# Reading a nanobody interface with ribosomal protein bS16

The surface this nanobody covers on bS16, a protein of the bacterial small ribosomal subunit, is made of strands and adjoining loops. It mixes hydrophobic side chains with polar and charged ones.

Target sequence: MLKIRLSRAGKKNMPFFRVVLTEHTAAAKHGYKEVLGFYNPLTKEFKIKDVEKVKEYLSKGVQFSPRVEKLVKINNISL

Starting nanobody, 118 residues: QVQLVESGGGLVQAGGSLRLSCAASGSTFSDLTMGWYRQAPGKERELVAAIGSSNGNTYYADSVKGRFTISRDNAKNTVYLQMNSLKPEDTAVYYCAALYMYTGKQYWGQGTQVTVSS

Structure prediction before any mutation:
Amino acid sequence: MLKIRLSRAGKKNMPFFRVVLTEHTAAAKHGYKEVLGFYNPLTKEFKIKDVEKVKEYLSKGVQFSPRVEKLVKINNISL
Amino acid sequence: QVQLVESGGGLVQAGGSLRLSCAASGSTFSDLTMGWYRQAPGKERELVAAIGSSNGNTYYADSVKGRFTISRDNAKNTVYLQMNSLKPEDTAVYYCAALYMYTGKQYWGQGTQVTVSS
């Protein structure tokens, strides 16, 4: 089962997250299928590269992790 | 590929002001989160300020809040650091940095020396 979650990509003094499509569970932290966006915790910037593609994944039953779901709501991303 | 060129460093007395500039080339500036880092001798490089690519949100280290202002001019592909009320502890090499949002690729300038005398 696929889900959309954050994947840590940055360093300690330059934190950065990718928003990724990945296989289930947090235990799959080393692999992801596709990068869908990013999150910068310093500036609170959250961006989805292609909203229509994410809508398509959601229509196929892909779910957000709780953290991504919260970011989508806070940033008023229309899905 | 992004290239970053800093300017505006120099020697200034405590309480004085300097304005650093960083011109970016080679990539779409609007996709870059811009930041200023500094490194004093014998210390690790630290984040001073950052400004978001699309939302314009800013971040400041506690040590510089109220004294430093980061801004960006997307028409000129330039980020600025206005440094007011400078203190000797602000003495460092200041680096402009860019973060490309979709890959996490980091770009760094060569640095500019800021020296604040007592």

All structures and binding effects here are computed rather than measured. Numbering runs sequentially along each chain, not by an antibody scheme, and residues belong to the nanobody unless marked as the target's.

In the starting model, the binding loop CDR2 meets target L42, T43 and E45, and CDR1 also hydrogen-bonds to that glutamate. CDR3 lies across target F16, R18, F38, K47 and K49, while the framework reaches target N13 and M14. Each mutant is built from and compared with the reference, the best design so far.

## In and around CDR2

Is the T58V mutant predicted to lose affinity for the target?

Result: No, predicted affinity is preserved. Neither threonine nor the similarly shaped valine keeps contact with the target, so the hydroxyl appears dispensable. The starting design remains the reference.

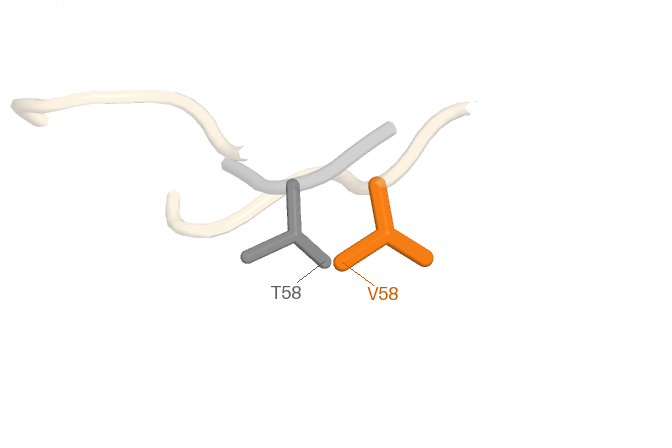
T58V, with the old side chain gray and the new one orange; target residues, blue in other close-ups, are too distant to appear. Only one of the repeated predictions is pictured each time, with dashes for its possible hydrogen bonds; the text counts only contacts that most of the models share.

True or false: G52F strengthens predicted binding.

Result: False; predicted binding gets far weaker. Glycine only grazes target T43 and E45, and the mutant cannot be placed reliably on the target. A phenyl ring may not fit here, or the loop may need glycine's backbone freedom. G52 stays.

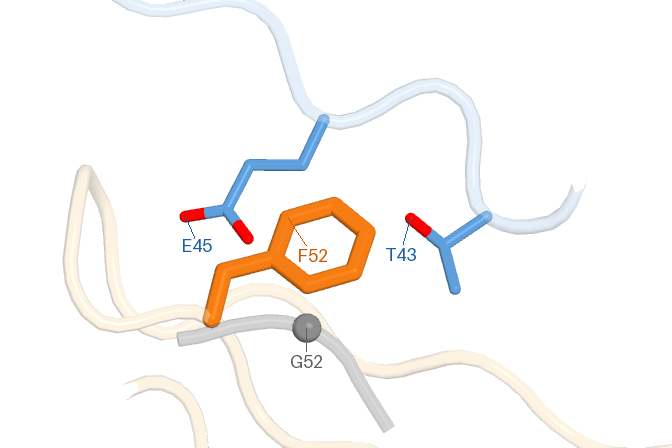
G52F beside target T43 and E45.

## CDR3 over the strands

Is the T103N mutant's computed binding stronger or weaker?

Result: Neither; it is computed to be about equal. Both residues hydrogen-bond to target R18 through their backbone, which probably explains why exchanging the side chain matters little. The reference is unchanged.

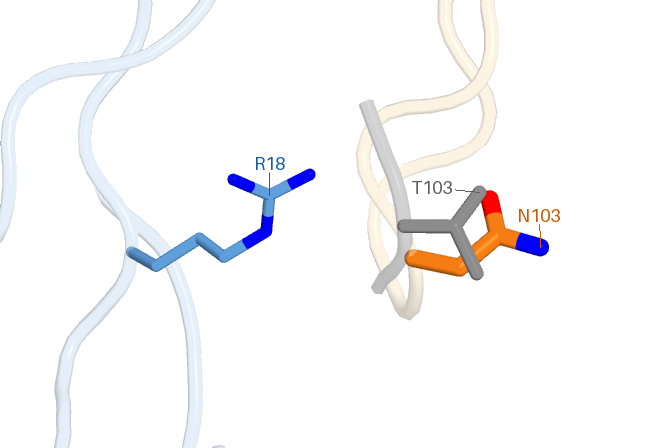
T103N beside target R18.

What are M101E, Y102W and G104N together likely to do to binding?

Result: Likely nothing, by prediction. M101 rests against target F38 and K47; glutamate keeps the first contact and forms a salt bridge with the lysine, but sits near the like charge of target E45. W102 adds target G37 and K47 to tyrosine's contacts with target F38 and K49. Where glycine made only glancing contact, N104 touches target F16 and A9 and hydrogen-bonds to the latter's backbone.

Elsewhere, S53 gains a hydrogen bond to target K47, while L47 leaves target L42 and W108 leaves target M14. Gains and losses may cancel, and none of these substitutions is kept.

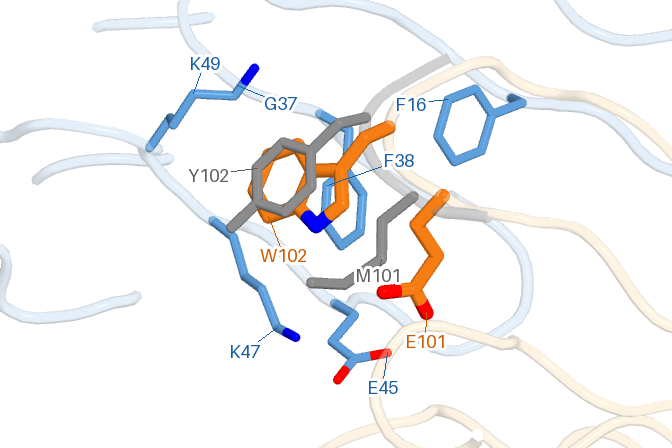
Y102W and M101E among target F16, G37, F38, E45, K47 and K49.

Does the Y100Q mutant lose affinity in the model?

Result: No, modelled affinity holds. Tyrosine merely brushes target F16 and glutamine has no lasting partner, so there seems to be little direct contact to lose. The reference keeps Y100.

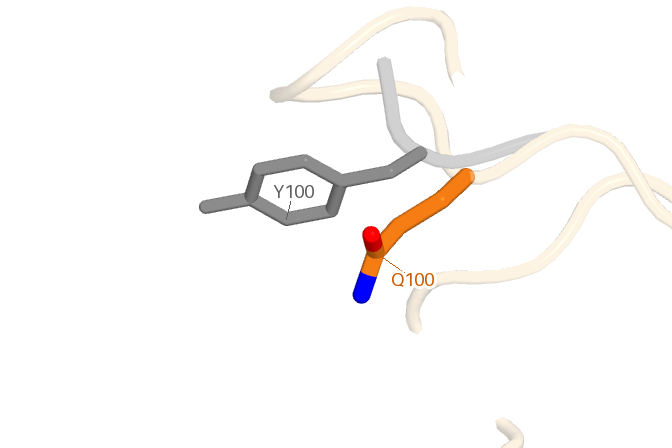
Y100Q, with no target residue near enough to draw.

## Contacts along CDR2 and CDR3

True or false: S53Y is expected to strengthen binding.

Result: False; expected binding is essentially unchanged. Serine hydrogen-bonds to target E45 through both backbone and side chain. Tyrosine keeps the backbone bond and leans against the glutamate, perhaps making up for the lost bond. S53 stays.

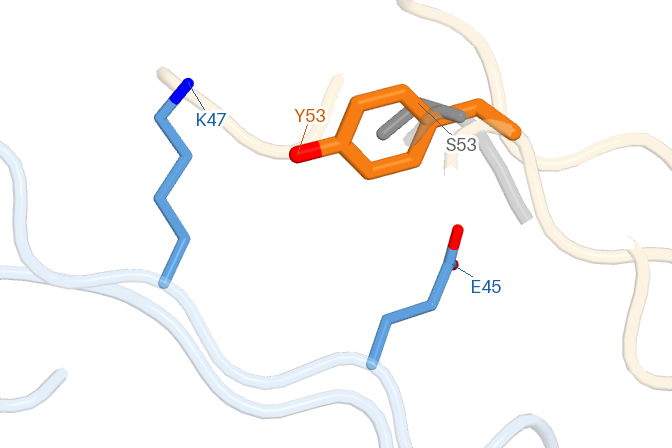
S53Y with target E45 and K47.

Stronger or weaker: which describes the L99K mutant's predicted binding?

Result: Weaker, the prediction says. Leucine lies against target F16, and the lysine mutant has no dependable bound arrangement. Placing a charge at this hydrophobic contact may be costly in these surroundings, though there are no new contacts to confirm it. The substitution is dropped.

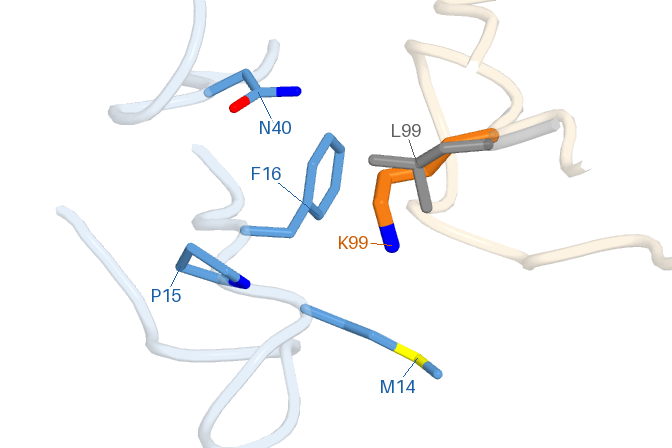
L99K near target M14, P15, F16 and N40.

What are N57D, L99F and Y102H likely to do to binding?

Result: They are predicted to diminish it. In the reference, N57 touches target T43 and hydrogen-bonds to its backbone, L99 meets target F16, and Y102 meets target F38 and K49. The mutant's placement is uncertain, and no single substitution can be blamed. None is kept.

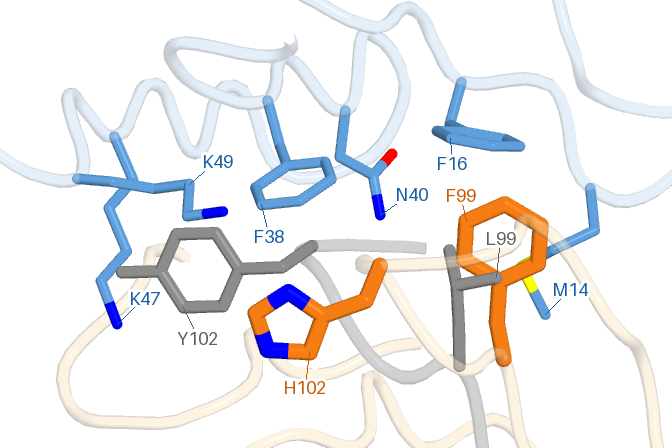
Y102H and L99F with target M14, F16, F38, N40, K47 and K49.

Is the G52M mutant expected to lose affinity?

Result: Yes, the predicted loss is large. Glycine's light touch on target T43 and E45 again gives way to a complex that cannot be modelled confidently. Flexible methionine fares poorly, as rigid phenylalanine does, suggesting a need for glycine's small size or backbone shape. G52 stays.

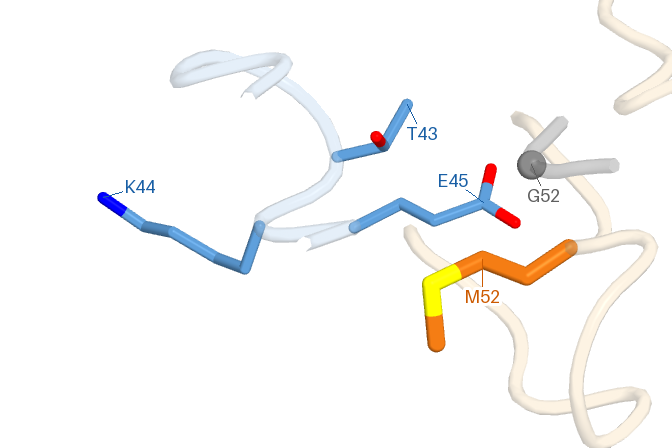
G52M beside target T43, K44 and E45.

True or false: T103G strengthens computed binding.

Result: False; computed binding hardly changes. The backbone hydrogen bond to target R18 disappears, leaving faint contact with target F16 and R18, so even that bond seems to contribute little. T103 stays.

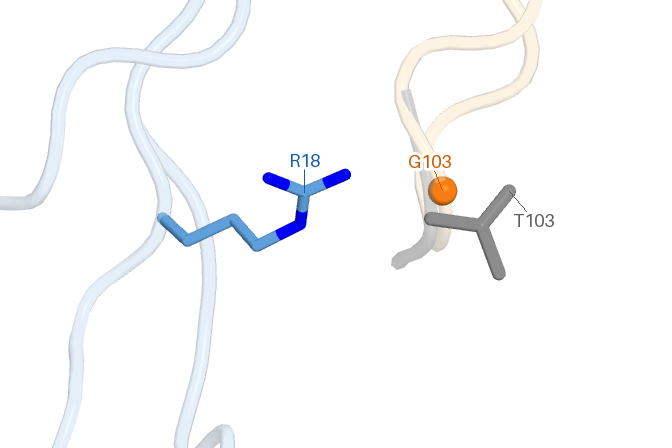
T103G beside target R18.

With A50N, Y102W and G104Y combined, is predicted binding stronger or weaker?

Result: Stronger in the prediction, and this mutant becomes the reference. Alanine scarcely reached target T43, whereas N50 hydrogen-bonds to target N40 and rests on target L42 and T43. W102 trades target F38 for target G37, K47 and I48, keeping target K49. Y104 covers target F16, R18 and F38, where glycine offered almost nothing. L99 also gains target F38, while L47 loses target L42.

Broad aromatic rings plausibly suit the target's phenylalanines and the long carbon stems of its basic residues, but the credit belongs to the three substitutions jointly.

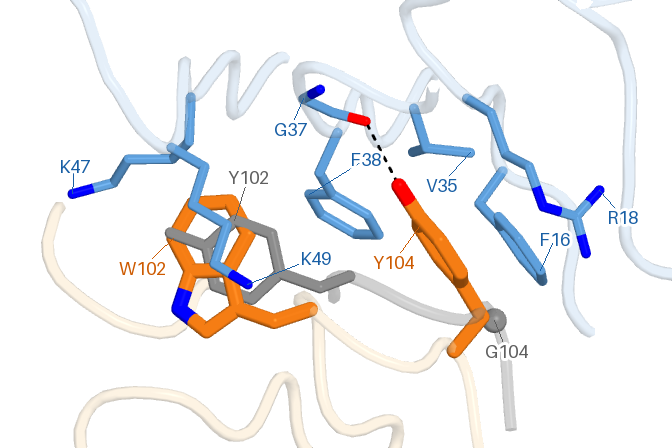
Y102W and G104Y with target F16, R18, V35, G37, F38, K47 and K49.

Does adding Y100H cost predicted affinity?

Result: No, predicted affinity rises, and H100 joins the reference. Neither tyrosine nor histidine holds a steady contact with the target here, so the contacts do not explain the gain.

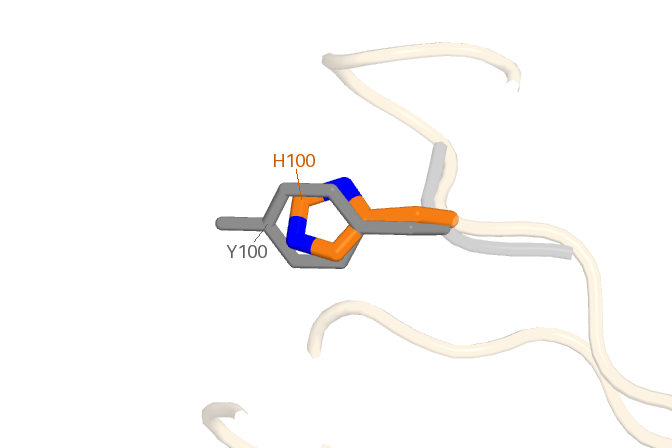
Y100H, with no target residue close enough to show.

True or false: N50A, W102Y and Y104G together strengthen modelled binding.

Result: False; modelled binding gets far weaker. These reversions leave H100 as the only change from the start. Position 50 loses its hydrogen bond to target N40, and position 102 now only skims the surface. Removing Y104 gives up close contact with target F16, R18, V35 and F38, plus a hydrogen bond to the backbone of target G37. L99 also loses target F38. The trio evidently still matters alongside H100, and the reference retains it.

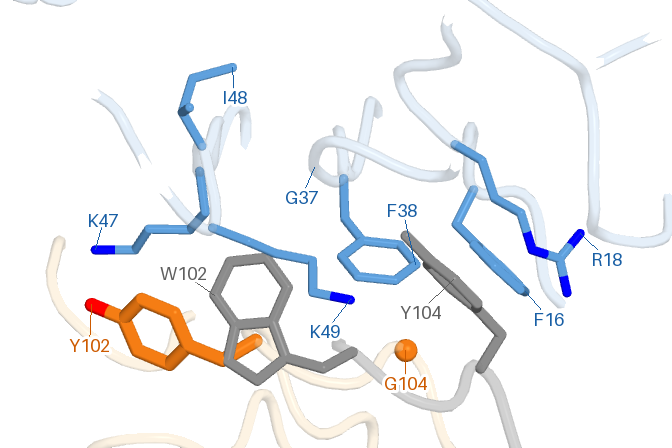
W102Y and Y104G with target F16, R18, G37, F38, K47, I48 and K49.

## CDR3 beside target F16

Is the L99R mutant's computed binding stronger or weaker?

Result: Stronger, as computed, so R99 is carried forward. Leucine touched target F16 and F38; arginine keeps only the former, while L47 regains target L42. Arginine's flat, charged end can sit favorably on an aromatic ring, but the contacts do not establish this. Lysine's poorer outcome came in an earlier reference, so either the side chain or its neighbors could account for the difference.

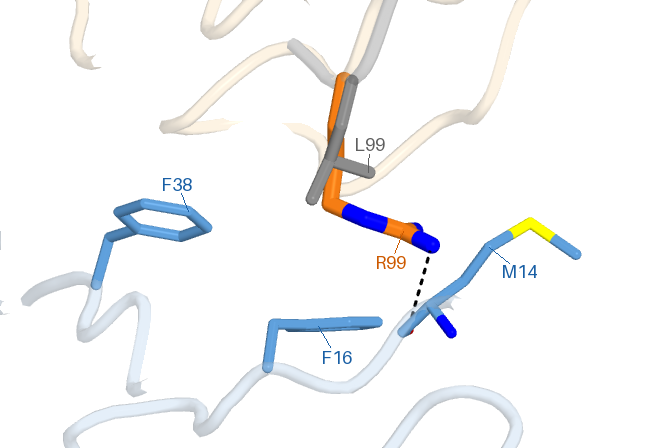
L99R with target M14, F16 and F38.

What is R99A likely to do to binding?

Result: Diminish it greatly, the model predicts. Alanine still touches target F16, but Y104 loses that residue and W102 loses target I48. New contacts, from T33 to target F16 and N40 and from Y104 to target A9, apparently do not compensate. Arginine may help hold the neighboring aromatics in place, and it stays.

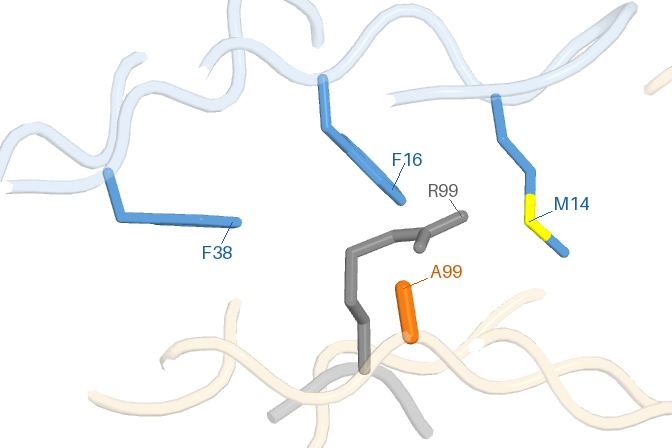
R99A with target M14, F16 and F38.

## CDR2 beside target E45

Is the S53R mutant predicted to lose affinity?

Result: Yes, predicted affinity falls sharply. Arginine keeps the backbone bond to target E45 and replaces serine's side-chain bond with a salt bridge, but it also lies against the positively charged target K47. S54 loses its hydrogen bonds to target E45, and T33 loses target F38 as W102 gains it. Repulsion and the disturbed bonding probably outweigh the salt bridge. S53 stays.

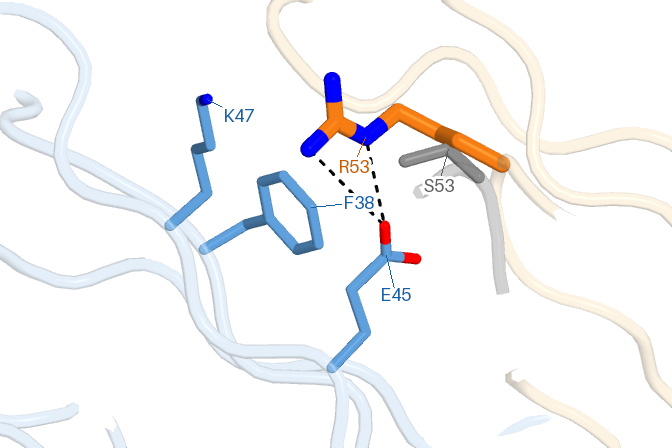
S53R with target F38, E45 and K47.

## The whole interface

The best design carries A50N, L99R, Y100H, Y102W and G104Y, and is predicted to bind far better than the start, with a confidently modelled interface.

Its sequence: QVQLVESGGGLVQAGGSLRLSCAASGSTFSDLTMGWYRQAPGKERELVANIGSSNGNTYYADSVKGRFTISRDNAKNTVYLQMNSLKPEDTAVYYCAARHMWTYKQYWGQGTQVTVSS

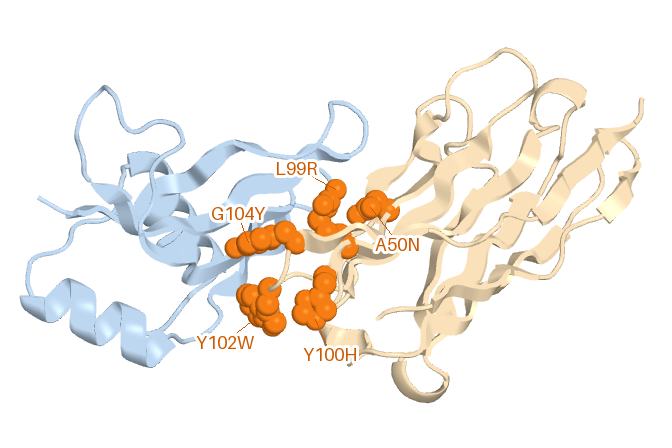
The final complex, with the target pale blue, the nanobody pale orange and side chains that differ from the start as orange spheres.

Against this surface, the predictions favor large CDR3 aromatics together with a polar partner for target N40: W102 on target K47, I48 and K49, Y104 across target F16, R18, V35 and F38, and N50 in CDR2. These three are supported as a set. In their company, arginine is preferred at 99, against target F16, and histidine at 100, for reasons the contacts leave open.

The favored CDR2 keeps glycine at 52 and small hydrogen-bonding serines at 53 and 54 for target E45, although tyrosine is tolerated at 53 in the starting design. N57 and Y59 cover target T43 and L42, while Y37, Q106 and W108 meet target M14. Positions 58 and 103 accept the substitutions tried.

The predictions argue against bulk at 52, alanine at 99, lysine at 99 in the starting context, and arginine at 53, where pairing with target E45 also brings a positive charge up against target K47.